# Tuning a minibinder against a Flavobacteriia glyoxalase

The target is a glyoxalase from a Flavobacteriia bacterium.

Target sequence: MRKEDKLLGLREEILTKKSEQTPIEQFQNSTIRPILKYQHSILIVFFSSNVHVQYIVSANFSSLKKQNQLKLFVSKQLAFRAQLLGIVTGLFTDAEFEFYLSEKVNLDKRIANMILERFYSTLV

Starting binder: MKKPVTNKELFKFLDALMESSEATKEAVRKILRKNGIKVGDDDDELNLEILSFQKDHPDLFNEVFDELKKALKQ

A model of the two together, with the target as the first chain:
């Protein structure tokens, strides 16, 4: 009951949304998302220049299999993953980078997943 | 000295391999292991393992590729 009422009441959710976010959610929305938008073209070019990614995109796979293969690639190819994360984290302020370091394991996973979702959206 | 394998040839091979039988995939794995390439048993990783082989050891990959293609035709 409480959840449905709040979701359907967009006016109320907008009014309280920022005050109810965790620190990680605030960081995601105020820092990570704007940087992902700013870096969009470079992120797409970096993915598209990689031969493993080129194969996955061109292969006769379903959309779901392409996504699973891209996720597997990013999880296994640690140098590629580190470069991908660096495209985003290199634009953090000093204070943002200190927060990032305090939550690094969680934020690395979040950033990588958000970038993957952004790349998936260009395939269809 | 063998000619470099093009991406077009490699991708064609990978497409055919991914649609092949488990016996054919295992025959390819045996050739990779014989040449010192670490490969597991997961079909989902096999294409990535072959792409890594070509990237990390391109001269050896070029020498081995004809044998890999022969295994695919069986």
């Amino acid at each position: 009951m409480r959840k449905e009422d709040k979701l359907l009441g967009l006016r109320e959710e907008i009014l309280t949304k920022k005050s109810e976010q965790t620190p990680i959610e605030q960081f995601q929305n105020s820092t990570i998302r704007p940087i992902l938008k700013y870096q969009h073209s470079i992120l797409i070019v970096f993915f598209s220049s990689n031969v493993h990614v080129q194969y996955i995109v061109s292969a006769n796979f379903s959309s779901l299999k392409k996504q699973n293969q891209l996720k597997l690639f990013v999880s296994k190819q640690l140098a590629f993953r580190a470069q991908l994360l660096g495209i985003v984290t290199g634009l953090f302020t000093d204070a943002e980078f200190e927060f990032y370091l305090s939550e690094k394991v969680n934020l690395d996973k979040r950033i990588a997943n958000m970038i993957l979702e952004r790349f998936y959206s260009t395939l269809v | 000295m063998k000619k470099p394998v093009t991406n077009k040839e490699l991708f064609k091979f990978l497409d055919a391999l991914m649609e092949s039988s488990e016996a054919t995939k295992e025959a390819v794995r045996k050739i990779l292991r014989k040449n010192g390439i670490k490969v597991g048993d997961d079909d989902d990783e096999l294409n990535l393992e072959i792409l890594s082989f070509q990237k990390d050891h391109p001269d050896l990959f070029n020498e081995v590729f004809d044998e890999l293609k022969k295994a695919l035709k069986q």

All structures and binding effects described here are computed predictions, and none has been measured.

## Round 1: F11V

Under F11V, the interface with the target is predicted to become much weaker. Phe11, in the binder's first helix, rests against the target's Val51, Gln54 and Tyr55. With valine there, the binder finds no reliable placement, which suggests that so short a side chain cannot cover the same surface. The starting binder remains the working design.

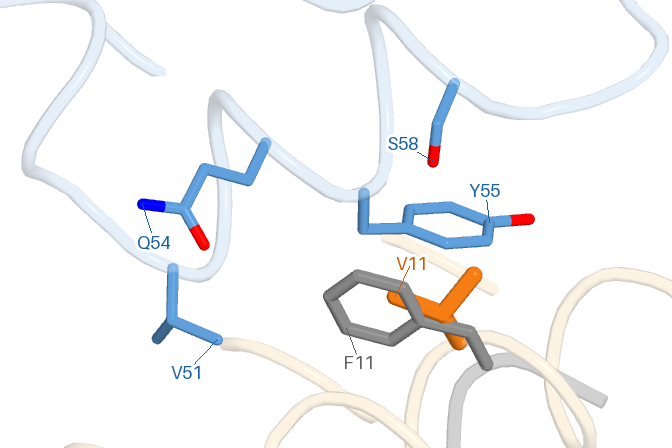
F11V beside target Val51, Gln54, Tyr55 and Ser58, with the old side chain gray, the new one orange and target residues blue. In every panel, a dashed line is a polar contact in that particular model; the text counts only contacts that most of the models share.

## Round 2: N7K

For N7K, the computed result is a loss of binding relative to the working design. Binder Asn7 only grazes target Val51 and Gln54, whereas the longer lysine hydrogen-bonds to Gln54. Binder Glu45 and Leu48 also pick up contacts with target Leu72 and His52, respectively. These gains leave the loss unexplained, and the substitution is set aside.

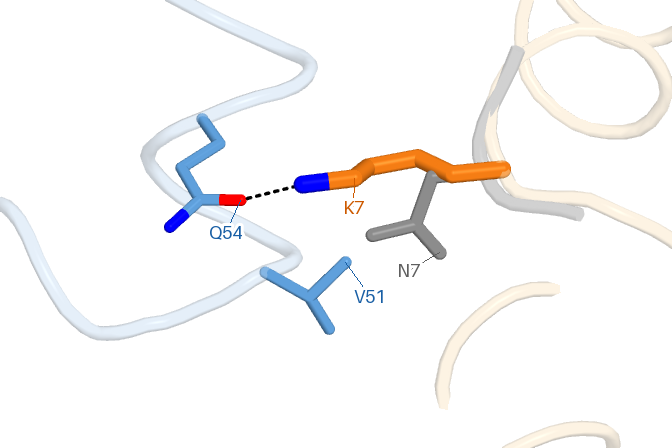
N7K near target Val51 and Gln54.

## Round 3: M18D

The M18D variant's predicted grip on the target is looser than before. In the binder's first helix, Met18 brushes target Tyr55; aspartate instead forms a salt bridge with target Lys65. Exposed charges pay a price for shedding water, so the pairing may bring little net benefit. Met18 stays in the working design.

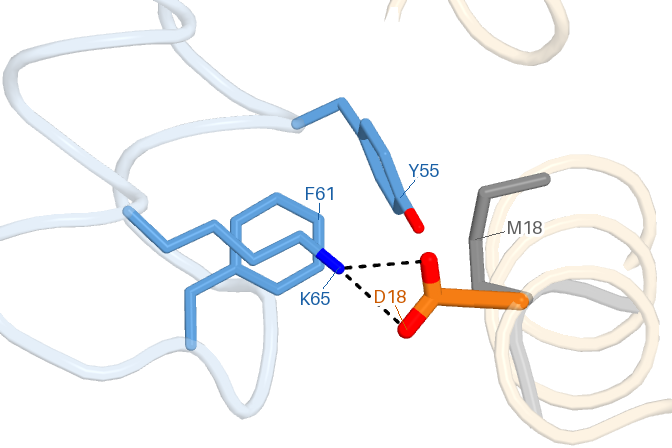
M18D among target Tyr55, Phe61 and Lys65.

## Round 4: L14M

If this binder is edited by L14M, it is expected to bind far less strongly. Binder Leu14 lies against target Tyr55, and the methionine variant cannot be placed with confidence. Both residues are hydrophobic, so leucine's particular shape probably matters. The substitution is dropped.

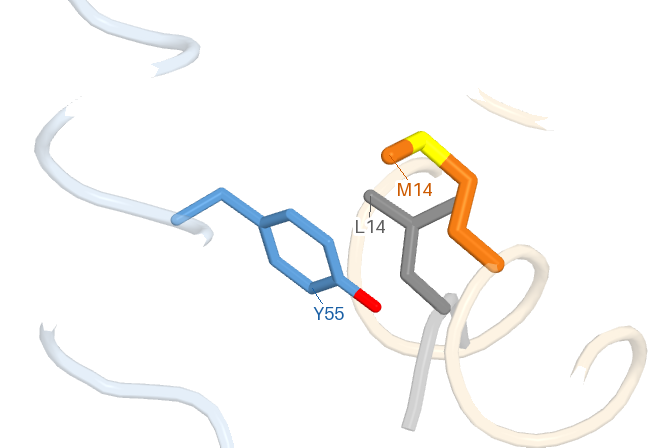
L14M next to target Tyr55.

## Round 5: D44S/L48Y/S52T

With D44S/L48Y/S52T, predicted affinity falls far below that of the working design, which stands. All three sites lie in the binder's third helix. Asp44 makes a backbone hydrogen bond with target Gln69, Leu48 meets target Leu72 and Phe73, and Ser52 skims target His52 and Gln77. The variant has no dependable bound arrangement, and no single substitution can be blamed.

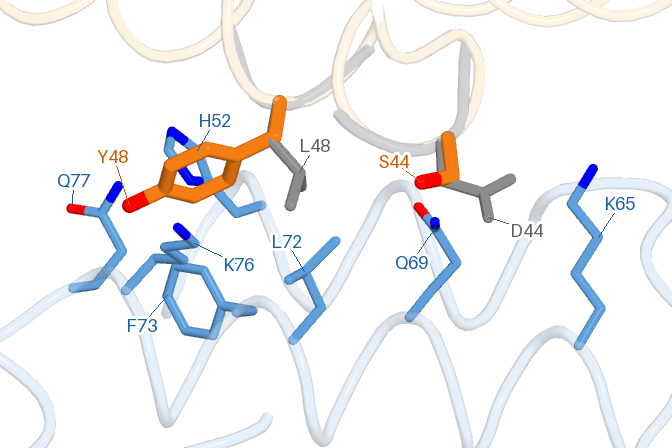
L48Y and D44S, laid onto the earlier design's pose, with target His52, Gln69, Leu72, Phe73 and Lys76.

## Round 6: F11I/L14V/L48M

The F11I/L14V/L48M variant, set against the working design, is modelled as a much weaker binder and is discarded. It alters both first-helix side chains that press against target Tyr55, plus the leucine facing target Leu72 and Phe73. No trustworthy complex emerges, suggesting that hydrophobic character alone cannot preserve the fit.

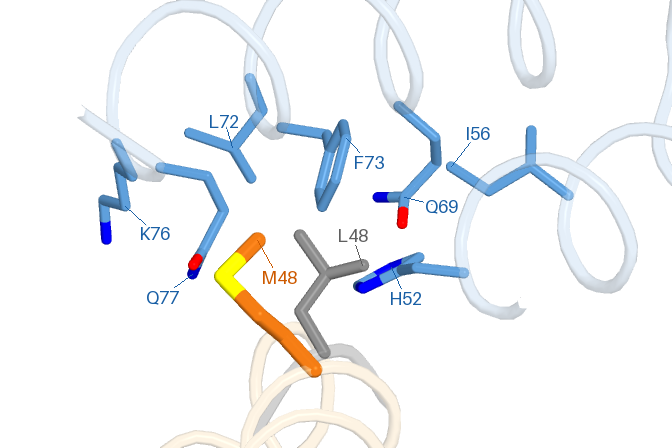
L48M with target His52, Ile56, Leu72 and Phe73.

## Round 7: L48Y

Under L48Y alone, the predicted interface becomes weaker. Binder Tyr48 keeps leucine's contact with target Phe73 and reaches His52 and Lys76, but gives up Leu72. A broad ring with a polar tip may suit this hydrophobic patch less well than a compact aliphatic group. Leu48 is retained.

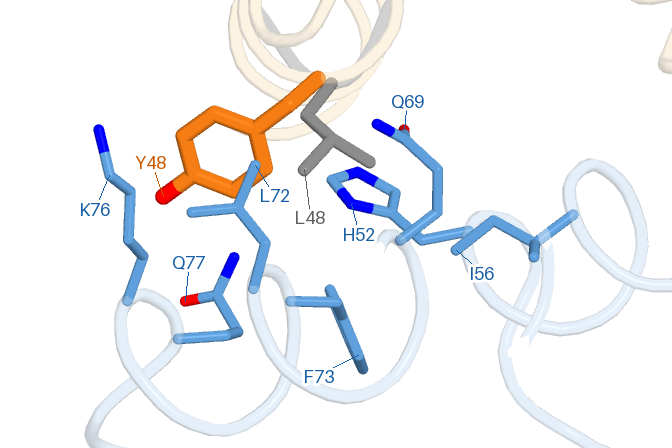
L48Y with target His52, Leu72, Phe73 and Lys76.

## Round 8: F11V/N47H/L51V

For F11V/N47H/L51V, the predicted result is a large loss of binding, so the working design is unchanged. Binder Asn47 touches target Tyr55 and hydrogen-bonds to Gln69, while binder Leu51 sits against target His52 and Tyr55. The variant's placement is uncertain. F11V alone had the same effect, so little can be learned about the other two substitutions.

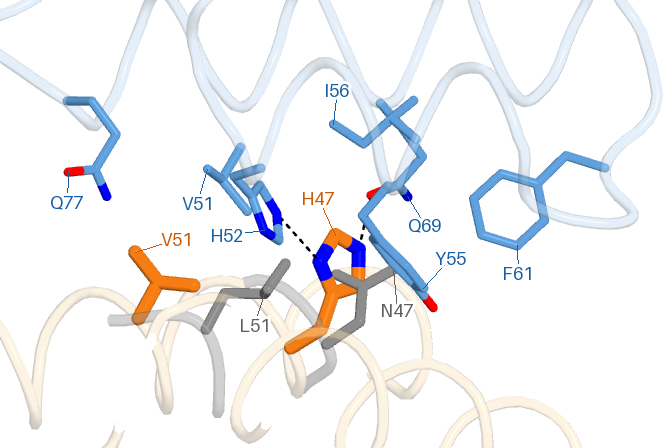
N47H and L51V with target His52, Tyr55 and Gln69.

## Round 9: E19D

The E19D variant's grip is computed to be looser than before, and it is not kept. Binder Glu19 makes only glancing contact with target Asn60. Aspartate preserves the charge, yet the model no longer settles on a convincing complex. The contacts do not explain this, though aspartate's lower helix propensity could contribute.

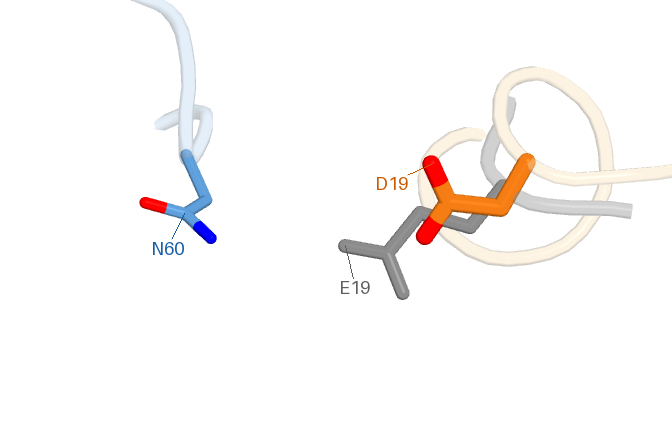
E19D near target Asn60.

## Round 10: M18D/N47L/Q54W

If the binder is edited by M18D/N47L/Q54W, it is predicted to bind more strongly. Binder Asp18 again pairs with target Lys65. Leu47 gives up asparagine's hydrogen bond to target Gln69 but keeps the contact with Tyr55, now through a nonpolar side chain. Binder Gln54 had no consistent partner, whereas tryptophan reaches target Val51. Elsewhere, binder Glu45 gains target Leu72, and Leu48 gains target His52 and Ile56.

Wider hydrophobic coverage is a plausible cause. Since M18D alone was unfavorable, the gain seems to need at least one of the other two substitutions, but neither is isolated. All three enter the working design.

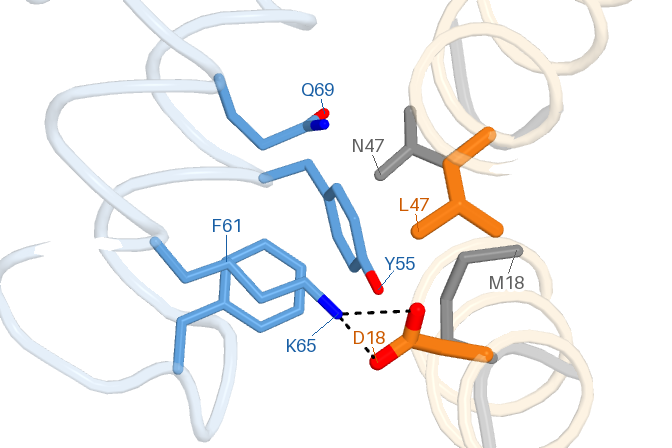
N47L and M18D with target Tyr55, Phe61, Lys65 and Gln69.

## Round 11: K55V

With K55V, predicted affinity improves over the working design. Lys55, in the binder's third helix, lightly touches target Asn50, Val51 and His52, and valine just grazes the last two. No new contact explains the gain; removing a flexible, charged group beside the hydrophobic patch may help. Val55 is carried forward.

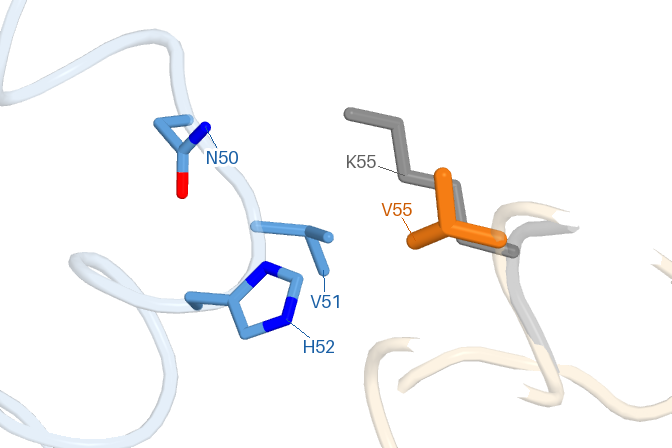
K55V near target Asn50, Val51 and His52.

## Round 12: F11R/E19L/E45Q

The F11R/E19L/E45Q variant, set against the working design, is a far weaker binder in the model and is rejected. Binder Arg11 still meets target Tyr55 and hydrogen-bonds to Ser58, but loses phenylalanine's contacts with Val51 and Gln54. Binder Gln45 forfeits the salt bridge to target Lys76, and position 19 has no regular partner before or after.

The binder shifts, making some new contacts but breaking the hydrogen bonds between its Asp15 and target Tyr55. The new contacts apparently cannot replace the old ones, though the substitutions' separate effects are unknown.

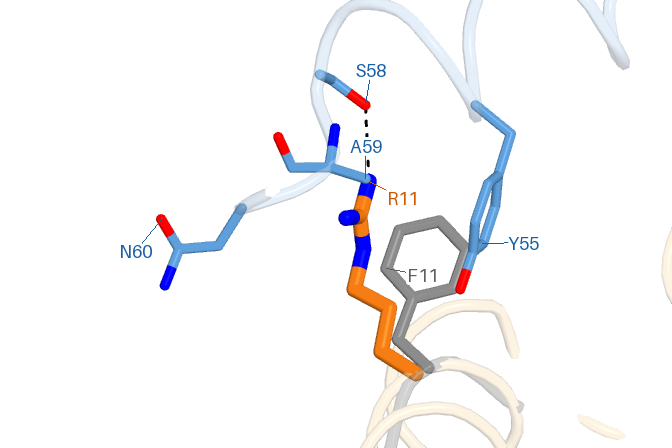
F11R, with the old binder laid onto the new pose, beside target Tyr55, Ser58, Ala59 and Asn60.

## Round 13: E19R/D44F/S52R

Under E19R/D44F/S52R, the interface is expected to become much weaker. Binder Arg19 merely brushes target Asn60. Phe44 lies against target Gln69, Leu72 and Phe73, but Asp44's backbone hydrogen bond to Gln69 is gone. In the working design, binder Ser52 hydrogen-bonds to target His52 and Gln77; arginine keeps only the Gln77 bond.

Binder Glu45 and Leu48 also lose target Leu72 and Ile56, respectively, so the added bulk may disturb the seating of the third helix. None of the three is adopted.

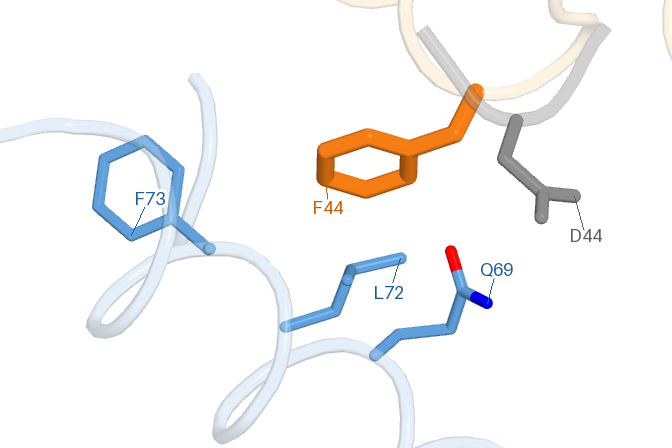
D44F, with the old binder laid onto the new pose, against target Gln69, Leu72 and Phe73.

## Round 14: D15H

For D15H, the computed result is a large loss of binding. Asp15, in the binder's first helix, makes two hydrogen bonds with target Tyr55, one involving backbone. Histidine leans against target Tyr55 and Ala59 but makes neither bond. The site appears to need a well-placed polar partner more than extra surface, and Asp15 stays.

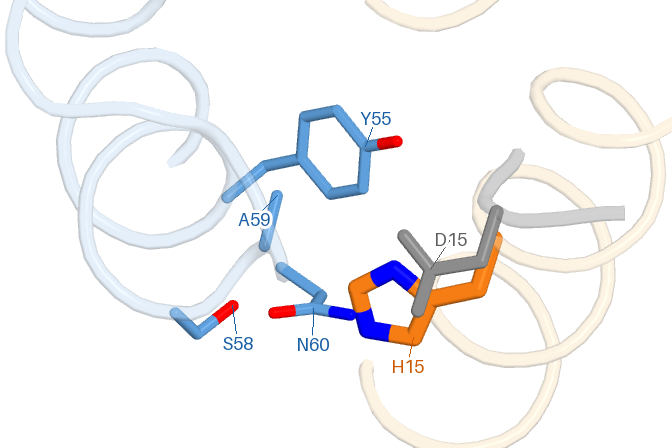
D15H with target Tyr55, Ser58, Ala59 and Asn60.

## Round 15: N7K

Made on the current working design, N7K gives a predicted grip that is tighter than before. Binder Lys7 hydrogen-bonds to target Gln54, as in round 2, and now also rests against Val51, which asparagine only skimmed.

Lysine's hydrocarbon stem may be contributing along with its charged tip, perhaps helped by binder Trp54 on the same valine. A substitution's value can thus depend on the surrounding sequence. Lys7 joins the working design.

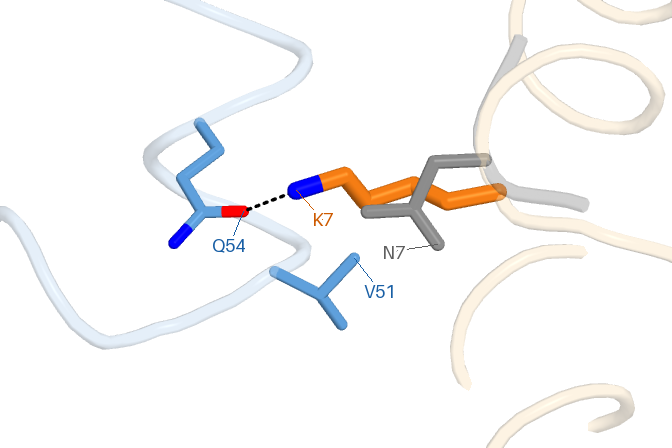
N7K with target Val51 and Gln54.

## Round 16: F11E/L14I/L48I

If the binder is edited by F11E/L14I/L48I, it is predicted to bind far less strongly, so the working design stands. Binder Phe11 and Leu14 both contact target Tyr55, while Leu48 spans target His52, Ile56, Leu72 and Phe73. The variant yields no credible bound structure. Putting a charge in place of Phe11's ring is a likely liability, but it is not tested alone.

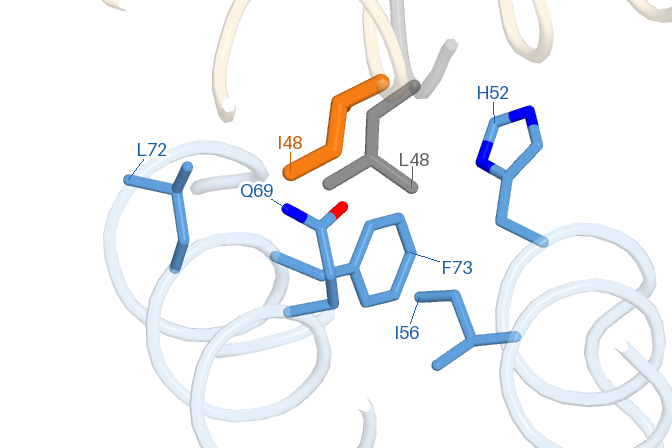
L48I with target His52, Ile56, Leu72 and Phe73.

## Round 17: K7A/D15F/D18I

With K7A/D15F/D18I, modelled affinity drops sharply, and the variant is set aside. Three charged side chains in the binder's first helix become nonpolar, removing the groups that bond to target Gln54, Tyr55 and Lys65. The binder can no longer be positioned reliably, suggesting that these polar links together help orient it.

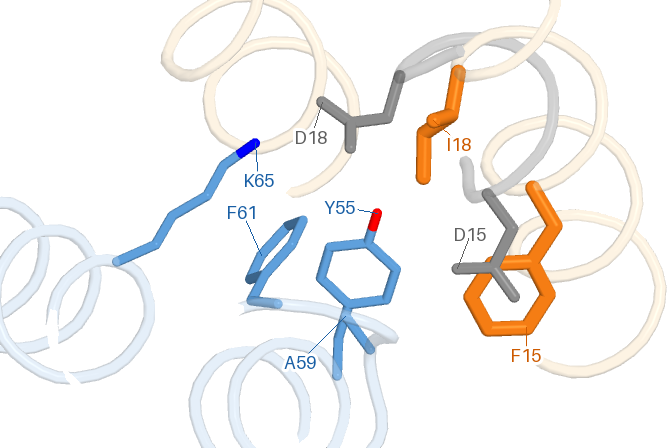
D15F and D18I with target Tyr55, Ala59, Phe61 and Lys65.

## Round 18: L48K

The L48K variant, set against the working design, is predicted to be a much weaker binder. Binder Leu48's four packing contacts give way to light touches on target His52, Phe73 and Gln77, and binder Ser52 loses its hydrogen bond to Gln77. A charged tip is probably costly in this largely nonpolar site. Leu48 remains.

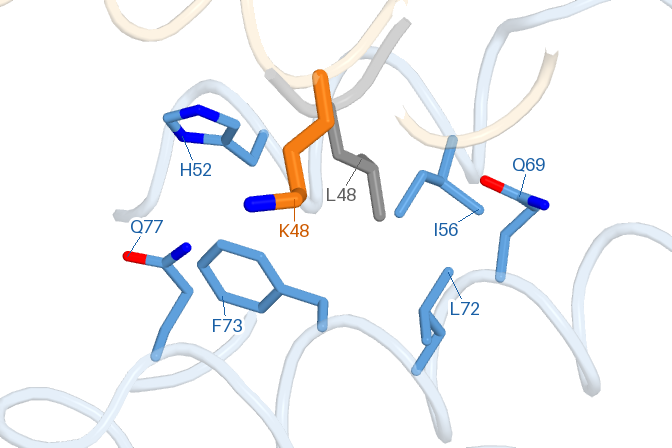
L48K with target His52, Ile56, Leu72, Phe73 and Gln77.

## Round 19: L48I

Under L48I alone, the predicted interface is about as strong as before. Binder Ile48 retains target His52, Leu72 and Phe73, loses Ile56 and adds a backbone hydrogen bond with His52. Similar size and hydrophobicity seem sufficient here, which points to positions 11 and 14 as the main trouble in round 16. With no clear gain, the working design keeps leucine.

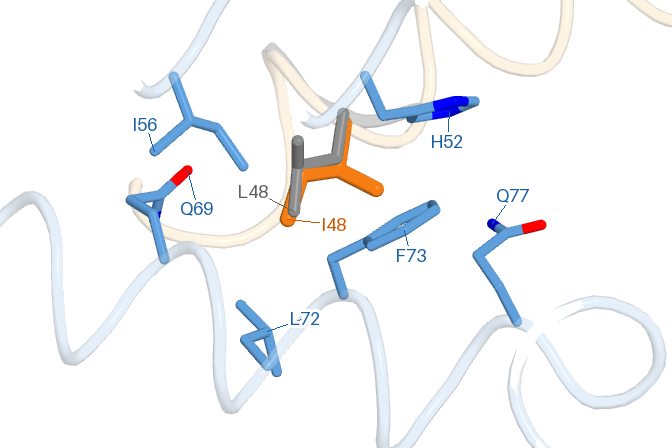
L48I among target His52, Ile56, Leu72 and Phe73.

## The final design

The best design comes from round 15 and carries N7K/M18D/N47L/Q54W/K55V. Its interface is modelled with confidence, and its predicted binding is far stronger than that of the starting binder.

Final binder: MKKPVTKKELFKFLDALDESSEATKEAVRKILRKNGIKVGDDDDELLLEILSFWVDHPDLFNEVFDELKKALKQ

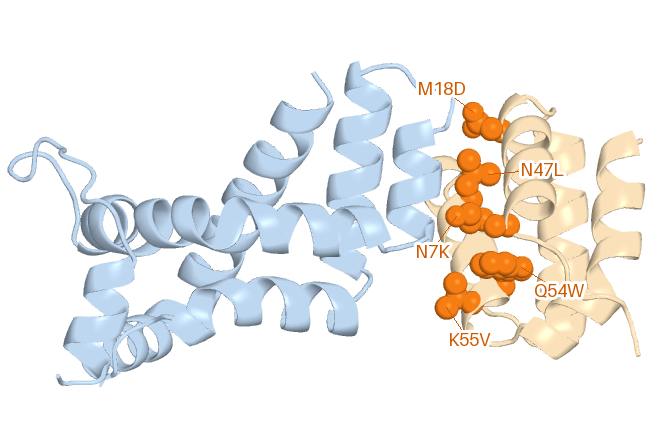
The whole final complex, with the target pale blue, the binder pale orange and side chains that differ from the start as orange spheres.

## What this target wants from a binder

The predictions favor nonpolar side chains gathered around target Tyr55, supplied by binder Phe11, Leu14, Leu47 and Leu51. Every variant that alters Phe11 or Leu14 fares much worse, even with hydrophobic replacements. Binder position 48 suits leucine or isoleucine against target His52, Leu72 and Phe73. Target Val51 is covered by binder Lys7, Phe11, Leu51 and Trp54, and valine is preferred to lysine at nearby binder position 55.

Around this core, the predictions favor keeping the polar pairs: binder Asp15 with target Tyr55, Ser52 with target His52 and Gln77, Asp44 with target Gln69, and Glu45 with target Lys76. Of these, only Asp15 is tested alone. Binder Lys7 and Asp18, which reach target Gln54 and Lys65, belong with the other retained substitutions, since each is unfavorable by itself in the starting binder.

The predictions argue against shrinking or charging binder position 11, placing lysine or tyrosine at 48, shortening Glu19 to aspartate, and trading established hydrogen bonds for bulk without checking the effect. A new contact is not enough to show that a design has improved.